A phenylalanine, lying just where a helix gave way to a loop, was the landmark of this site on a nucleotidyltransferase domain-containing protein from Chloroflexota. The starting design was a 69-residue minibinder with three helices. All structures were computed, and every verdict on binding came from a predicted interface score rather than an experiment.

Target sequence: MLQQQTRREKHMKWLRHSLTRTSPILEDRLSRAKKTAHQVARLLKENYDVNRVRLFGSLLHPDQFHADSDVDLAVEGLTMANYWDALADVLFFDSEFIIDLVDPETCPSAIWDIVEREGVDL

Starting binder: MRLKDRTDAKAAFLRARAMIRAGVPPTPERAREIAEEVFGGDPRFYRRVYRLYEKVGMLEAAIEAIEAQ

Predicted starting complex, target first:
């Protein structure tokens, strides 16, 4: 066994089973999460002049999305001078969703590889 | 609300940075202490403060790595 079974994997199995009963509720939540992602991407582009914002993670994989899923955003072109202000705006964005922000200069390479492979431009 | 959150976010950042520079790594308990002090114990901010604390740790480590070159 190369991977440990996690609470998230068990939750995903339960979530798959229950989608036939709760699909409209979960689809509505997924739609709201993507709308939030676009709002934060617009904030980053407008206030911090960033080059690129991508969505990645569970919002791209509906079978992995659940009620407590975070919104994962990747940003490029964020200057060091703006880093703290942008991070604060994103982490404390007034939303039902918690937003996580990664950038190529500070995030682990394994995470950035996922962004490059699967990330969707916003 | 966003102005209030920005002022409080700065206070949380300064505390997190002081703890990182003192060698205190990000833990849920330390993040909770910061959130209680800055946001009055509203539990909706515990995870956000923990993420902030982790990001500060990553930033400080990246700066240290660059300066060691």
């Amino acid at each position: 066994m190369l991977q440990q079974q996690t609470r998230r994997e068990k939750h995903m199995k339960w979530l798959r089973h229950s989608l036939t009963r709760t699909s409209p509720i979960l689809e509505d939540r997924l739609s709201r999460a993507k709308k939030t992602a676009h709002q934060v991407a617009r904030l980053l582009k407008e206030n911090y002049d960033v080059n690129r914002v991508r969505l990645f993670g569970s919002l791209l994989h509906p079978d992995q999305f659940h009620a407590d899923s975070d919104v994962d955003l990747a940003v490029e072109g964020l200057t060091m001078a703006n880093y703290w202000d942008a991070l604060a705006d994103v982490l404390f964005f007034d939303s039902e969703f918690i937003i996580d922000l990664v950038d190529p200069e500070t995030c682990p390479s394994a995470i950035w590889d996922i962004v490059e492979r699967e990330g969707v431009d916003l | 609300m966003r102005l209030k959150d920005r002022t409080d976010a700065k206070a949380a950042f300064l505390r997190a940075r002081a703890m990182i520079r003192a060698g205190v790594p990000p833990t849920p308990e330390r993040a909770r202490e910061i959130a209680e002090e800055v946001f009055g114990g509203d539990p909706r901010f515990y995870r956000r403060v923990y993420r902030l604390y982790e990001k500060v740790g990553m930033l400080e480590a990246a700066i240290e790595a660059i300066e060691a070159q």

That phenylalanine, target Phe92, shared a helix with Tyr83, Trp84, Leu87, Ala88 and Leu91, while the acidic Asp70, Asp85, Asp89 and Asp100 lay nearby. The binder met this surface mainly with its first and third helices. Each candidate was made from, and compared with, the best design up to that point, called the parent.

## Candidate 1: Arg6His/Phe13Ile

In the binder's first helix, Arg6 had formed a salt bridge with target Asp89, and Phe13 had rested on Trp84. Predicted binding was improved, and this became the parent. His6 hydrogen-bonded to Asp89, while Ile13 reached Leu87 and Ala88 as well as Trp84. Binder Ala9, Lys10 and Arg17 also gained contacts, suggesting that the helix seated better, though neither replacement could be credited alone.

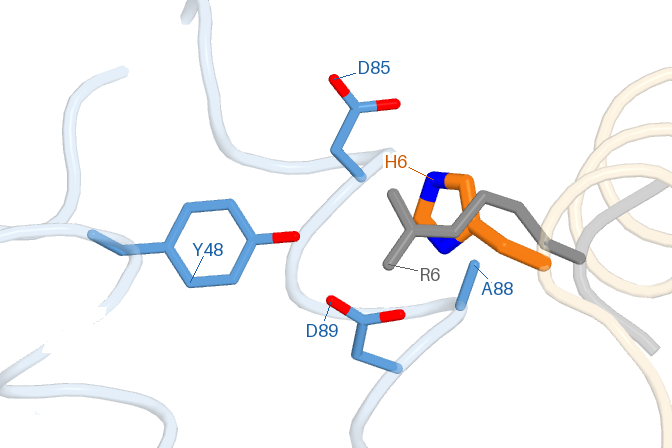
Arg6His beside target Asp85 and Asp89, with the old side chain gray, the new one orange and target residues blue. These views use one predicted model apiece and draw its polar contacts as dashes; the discussion ignores those that don't recur across predictions.

## Candidate 2: Leu3Met/Leu52Ala/Leu59Arg

Binder Leu3 had no steady contact; in the third helix, Leu52 touched target Leu91 and Phe92, and Leu59 touched Tyr83, Trp84 and Thr106. The result was a predicted gain, and all three replacements were carried forward. Met3 stayed unengaged, Ala52 kept Phe92, and Arg59 retained the leucine's contacts while adding a salt bridge to Asp103. Binder Val56 now met Trp84, perhaps because the smaller alanine let the helix settle.

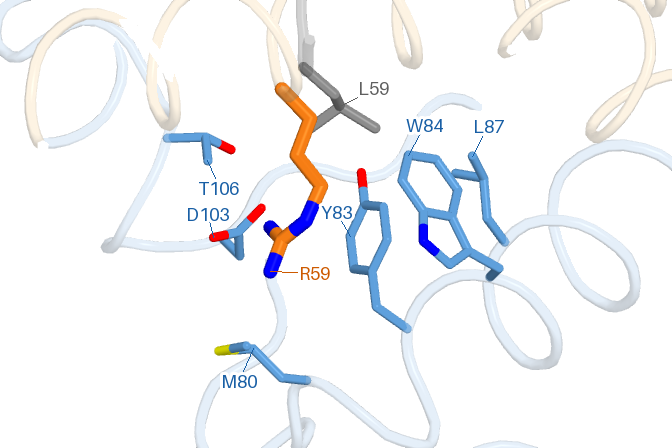
Leu59Arg near target Tyr83, Trp84, Asp103 and Thr106.

## Candidate 3: Arg47Lys/Ala52Glu/Ala62Lys

Along the third helix, Arg47 had engaged target Asp70 and Ile98, Ala52 had faced Phe92, and Ala62 had touched Thr106. Predicted affinity decreased sharply, and the binder could not be placed reliably. Forcing a charged glutamate against Phe92 was a plausible cause, although it was not tested separately.

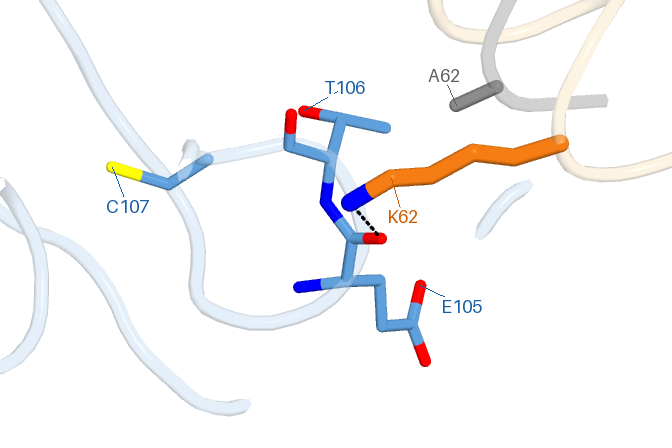
Ala62Lys near target Glu105 and Thr106.

## Candidate 4: Arg17Phe/Arg51Asn/Lys55Tyr

Binder Arg17 had lain against target Trp84, and Arg51 against Asp70 and Leu91. Lys55 had touched Leu87, paired with Asp100 and hydrogen-bonded to the Leu101 backbone. The modelled interface deteriorated severely, leaving no trustworthy pose. Removing two positive charges that faced aspartates may have been responsible, as may the added aromatic bulk.

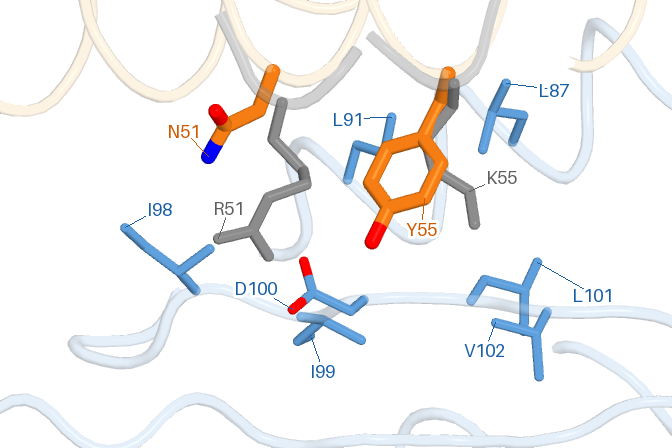
Lys55Tyr and Arg51Asn near target Leu87, Leu91, Asp100 and Leu101.

## Candidate 5: Met1Trp/Ala12Val/Lys55Glu

Binder Met1 had packed against target Phe92, Ala12 had grazed it, and Lys55 had bridged to Asp100. This candidate was far inferior by the score. Trp1 only brushed Asp94, and Val12 packed against Phe92. Glu55 touched Leu91 but lost the Leu101 hydrogen bond and put a negative charge beside Asp100, making repulsion the leading suspect.

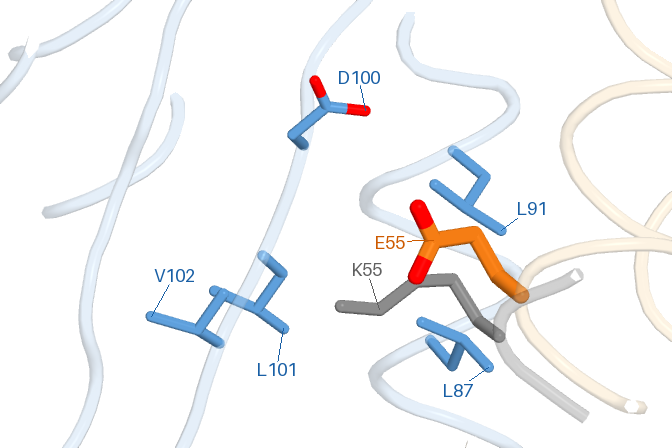
Lys55Glu near target Leu91, Asp100 and Leu101.

## Candidate 6: Ala9Leu/Arg17Ile

In the first helix, Ala9 had fitted against target Ala88 and Phe92, and Arg17 against Trp84. A large predicted loss followed. Ile17 still touched Trp84, but Leu9 held no steady contact, and binder Met1 left Phe92. The space at position 9 was probably too tight for leucine, though the arginine's removal could also have mattered.

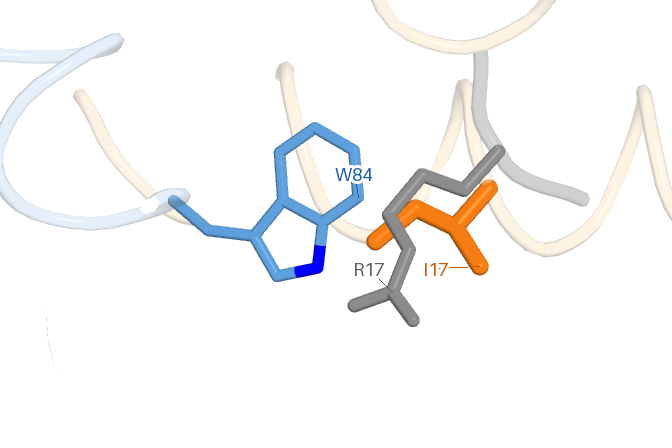
Arg17Ile beside target Trp84.

## Candidate 7: His6Asp

Binder His6 had hydrogen-bonded to target Asp89. With aspartate in its place, predicted binding was essentially unchanged, and the parent stayed. Asp6 made only glancing contact with Asp89, so the hydrogen bond appeared dispensable, and the like charges may have been able to stay apart.

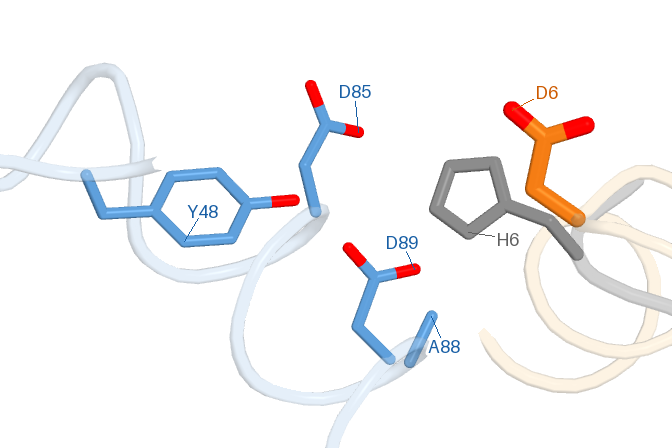
His6Asp near target Asp85 and Asp89.

## Candidate 8: Met1Asn/Arg48Met

Both binder residues had touched target Phe92; Arg48, in the third helix, also met Ile98 and hydrogen-bonded to the backbone of Phe93 and Ser95. The candidate was level with the parent by the score and was not kept. Asn1 made no lasting contact, and Met48 retained only Phe92. Binder Ala12 and Ile13 closed on that ring, possibly offsetting the lost hydrogen bonds.

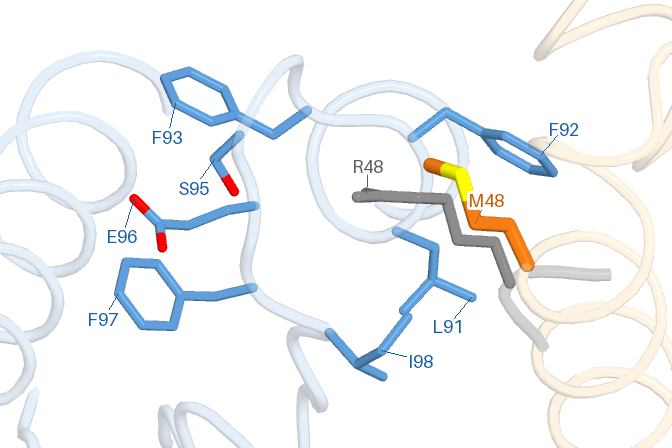
Arg48Met near target Phe92, Phe93, Ser95 and Ile98.

## Candidate 9: His6Arg/Lys55Gln

Binder His6 had bonded to target Asp89, and Lys55 to Asp100 and the Leu101 backbone. Predicted affinity held about steady, so the parent remained. Arg6 formed a salt bridge with Asp89, while Gln55 touched Leu91 and preserved the Leu101 hydrogen bond. A neutral donor thus seemed adequate at position 55, at least alongside Arg6.

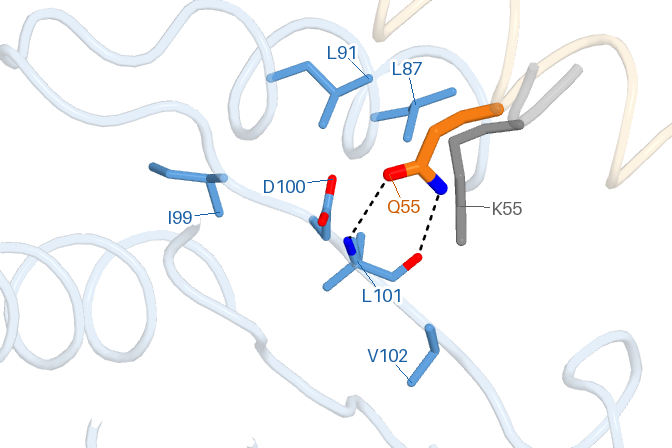
Lys55Gln near target Leu91, Asp100 and Leu101.

## Candidate 10: Arg51Glu/Val56His/Arg59Tyr

In the third helix, Arg51 had paired with target Asp70, Val56 had touched Trp84, and Arg59 had spanned Tyr83, Trp84, Asp103 and Thr106. Predicted binding was greatly reduced, and no dependable pose emerged. A reversed charge near Asp70 or crowding by two rings near Trp84 could each have explained it.

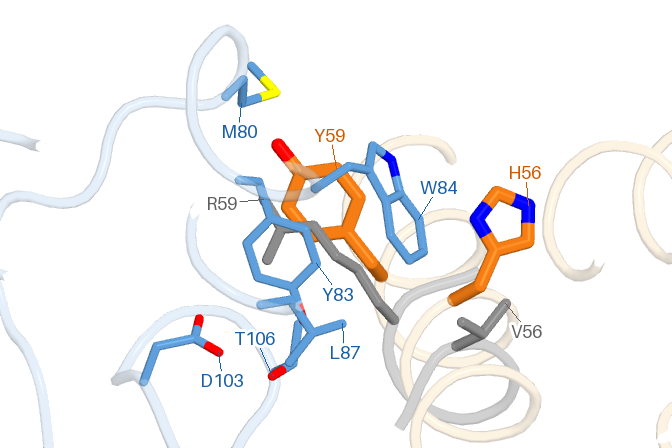
Arg59Tyr and Val56His near target Tyr83, Trp84 and Asp103.

## Candidate 11: Ile13Val/Arg59Gly/Glu60Asp

Binder Ile13 had covered target Trp84, Leu87 and Ala88, Arg59 had lain across Tyr83 and Trp84, and Glu60 had skimmed Trp84. The modelled interface deteriorated. Val13 lost Leu87, Gly59 hardly reached the target and had no bridge to Asp103, and Asp60 touched Trp84. Thinner hydrophobic packing was a likely cost, and glycine may also have loosened the helix.

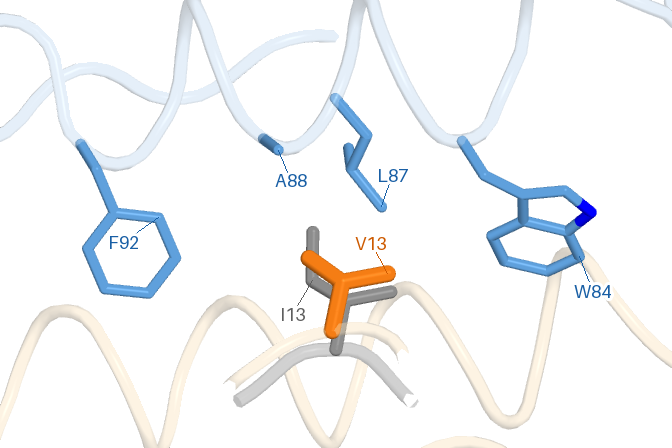
Ile13Val near target Trp84, Leu87 and Ala88.

## Candidate 12: His6Val

This replacement removed the binder histidine that hydrogen-bonded to target Asp89. There was neither a clear predicted gain nor a loss, and the parent was retained. Val6 scarcely reached Asp89. With both an acidic and a nonpolar side chain tolerated, position 6 seemed to contribute little.

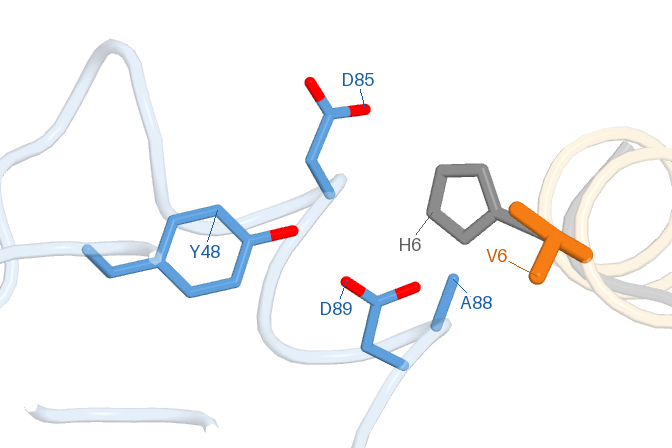
His6Val near target Asp85 and Asp89.

## Candidate 13: Ile13Tyr

Binder Ile13 had nestled among target Trp84, Leu87 and Ala88. Predicted affinity decreased steeply, and the complex could not be modelled with confidence. This single replacement showed that position 13 was sensitive, presumably because a large ring with a polar hydroxyl suited the nonpolar patch poorly.

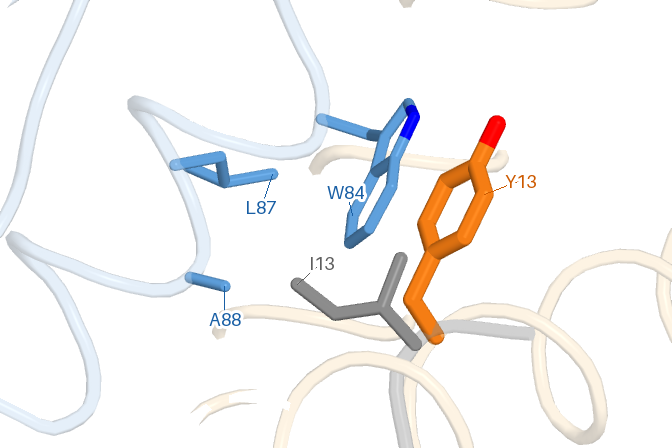
Ile13Tyr near target Trp84, Leu87 and Ala88.

## Candidate 14: Arg47Lys

Binder Arg47 had formed a salt bridge with target Asp70 and leaned on Ile98. Predicted binding was about the same, so the arginine stayed. Lysine, likewise long and positive, reproduced both contacts. That shifted suspicion for the loss in candidate 3 toward Ala52Glu or Ala62Lys.

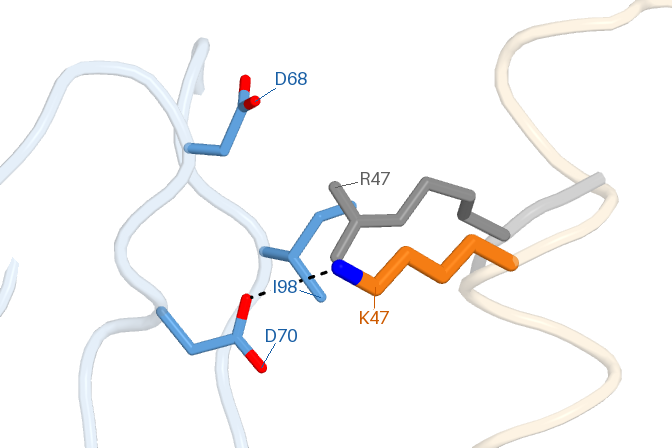
Arg47Lys near target Asp68, Asp70 and Ile98.

## Candidate 15: Ile13Glu

Here a glutamate took the place of the binder isoleucine touching target Trp84, Leu87 and Ala88. The predicted loss was large, with no credible pose. Burying a carboxylate against these side chains would strip away its water without offering a partner, which probably explained the result.

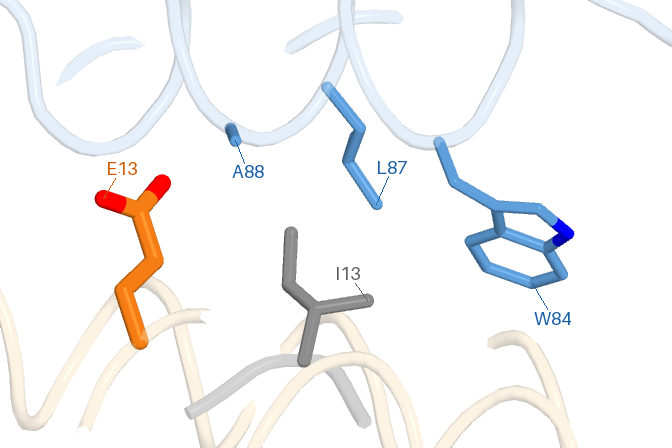
Ile13Glu, laid onto the parent's pose, near target Trp84, Leu87 and Ala88.

## Candidate 16: Phe39Leu/Val49Met

Phe39, in the binder's second helix, and Val49, in its third, had both packed against target Phe92. The modelled interface was comparable to the parent's, and the pair was not adopted. Leu39 kept the contact, whereas Met49 only grazed the ring. This side of the pocket apparently accepted other hydrophobic shapes.

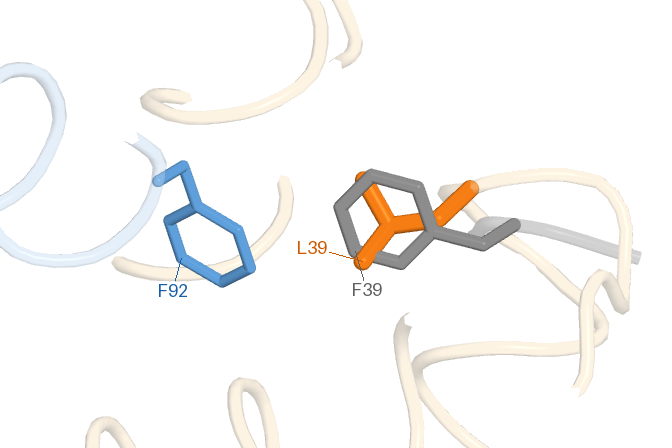
Phe39Leu beside target Phe92.

## Candidate 17: Phe39Tyr/Arg47Gln/Val56Leu

Binder Phe39 had touched target Phe92, Arg47 had met Asp70 and Ile98, and Val56 had touched Trp84. By the score this candidate was much inferior, and its placement was uncertain. A hydroxyl near Phe92 or extra bulk against Trp84 might have disturbed the packing. The lost charge seemed a weaker explanation, since the Arg47 salt bridge had vanished without a net penalty in candidates 8 and 9.

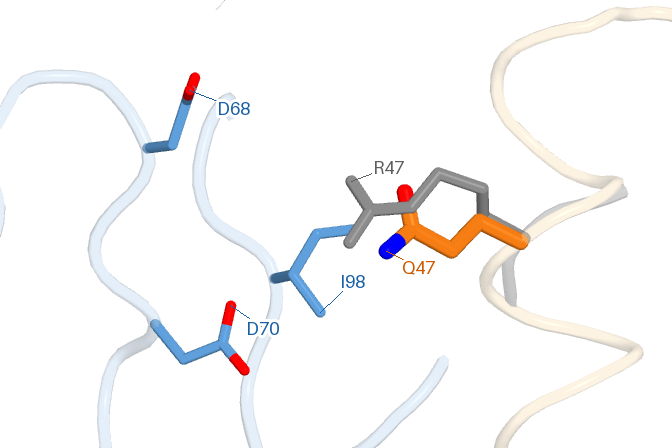
Arg47Gln near target Asp68, Asp70 and Ile98.

## Candidate 18: Arg59Val

Binder Arg59 had packed against target Tyr83, Trp84 and Thr106 and formed a salt bridge with Asp103. Predicted affinity increased, making this the new parent. Val59 kept only Tyr83 and Trp84, while binder Lys10 gained contact with Trp84 and Ala12 with Phe92. A compact hydrophobic side chain evidently served the two rings better than a long charged one, while still supplying the packing that glycine lacked.

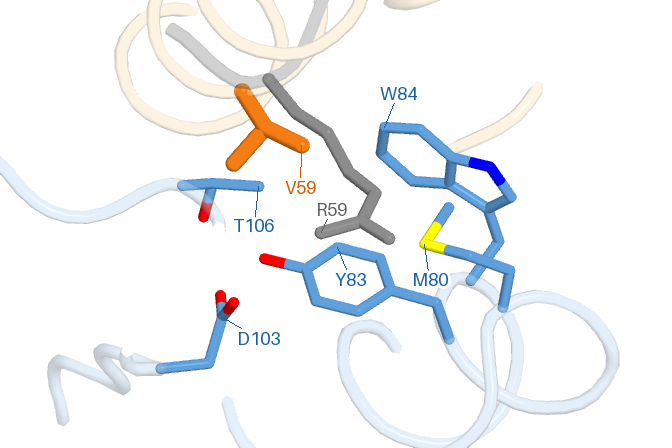
Arg59Val near target Tyr83, Trp84, Asp103 and Thr106.

## Candidate 19: His6Arg/Ile13Phe/Glu36Arg

In this parent, binder His6 bonded to target Asp85 and Asp89, Ile13 touched Trp84, Leu87, Ala88 and Phe92, and Glu36 in the second helix had no steady contact. Predicted binding was strongly reduced. Arg6 bonded to target Tyr48 and Asp89, Phe13 lost Phe92, and Arg36 remained unengaged. Binder Ala9 and Lys10 also lost contacts, suggesting that the phenylalanine pushed the first helix outward. This agreed with candidates 1 and 13, although Ile13Phe was not isolated.

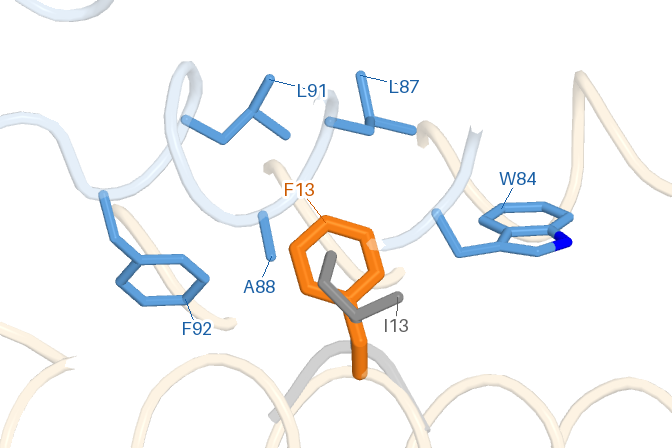
Ile13Phe near target Trp84, Leu87, Ala88 and Phe92.

## The resulting design

Candidate 18 was the best overall, with a confidently modelled interface, and was far superior to the starting design by the score. It carried Leu3Met/Arg6His/Phe13Ile/Leu52Ala/Leu59Val.

Final binder: MRMKDHTDAKAAILRARAMIRAGVPPTPERAREIAEEVFGGDPRFYRRVYRAYEKVGMVEAAIEAIEAQ

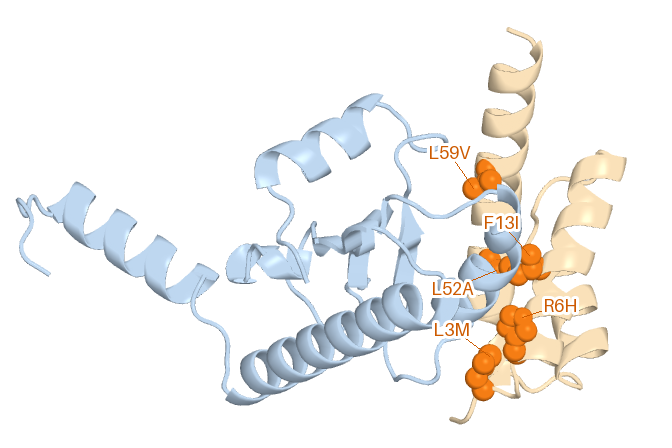
The final complex, with the target pale blue, the binder pale orange and side chains that differ from the start shown as orange spheres.

## What the target wanted

The predictions favored close hydrophobic packing along the target helix from Tyr83 to Phe92. Binder position 13 was the clearest case: isoleucine suited it, tyrosine and glutamate each caused a large predicted loss, and phenylalanine appeared in poorer designs. Valine served at positions 56 and 59 against Trp84, with Val59 also covering Tyr83. Around Phe92, the best design had small alanines at 9, 12 and 52 and larger hydrophobic residues at 3, 39 and 49.

At the acidic edge, the predictions favored a hydrogen-bond donor at binder position 55, lysine or glutamine, facing the target's Leu101 backbone. They also leaned toward keeping Arg51 near Asp70, though it was never replaced alone. Other polar contacts were negotiable: position 6 took varied side chains, 47 accepted lysine, 48 accepted methionine, and the salt bridge from 59 was better traded for compact packing.

Beyond position 13, the things to avoid were inferred from combined replacements: acidic residues at binder positions 51, 52 or 55, added bulk at 9 or 56, and glycine or tyrosine at 59.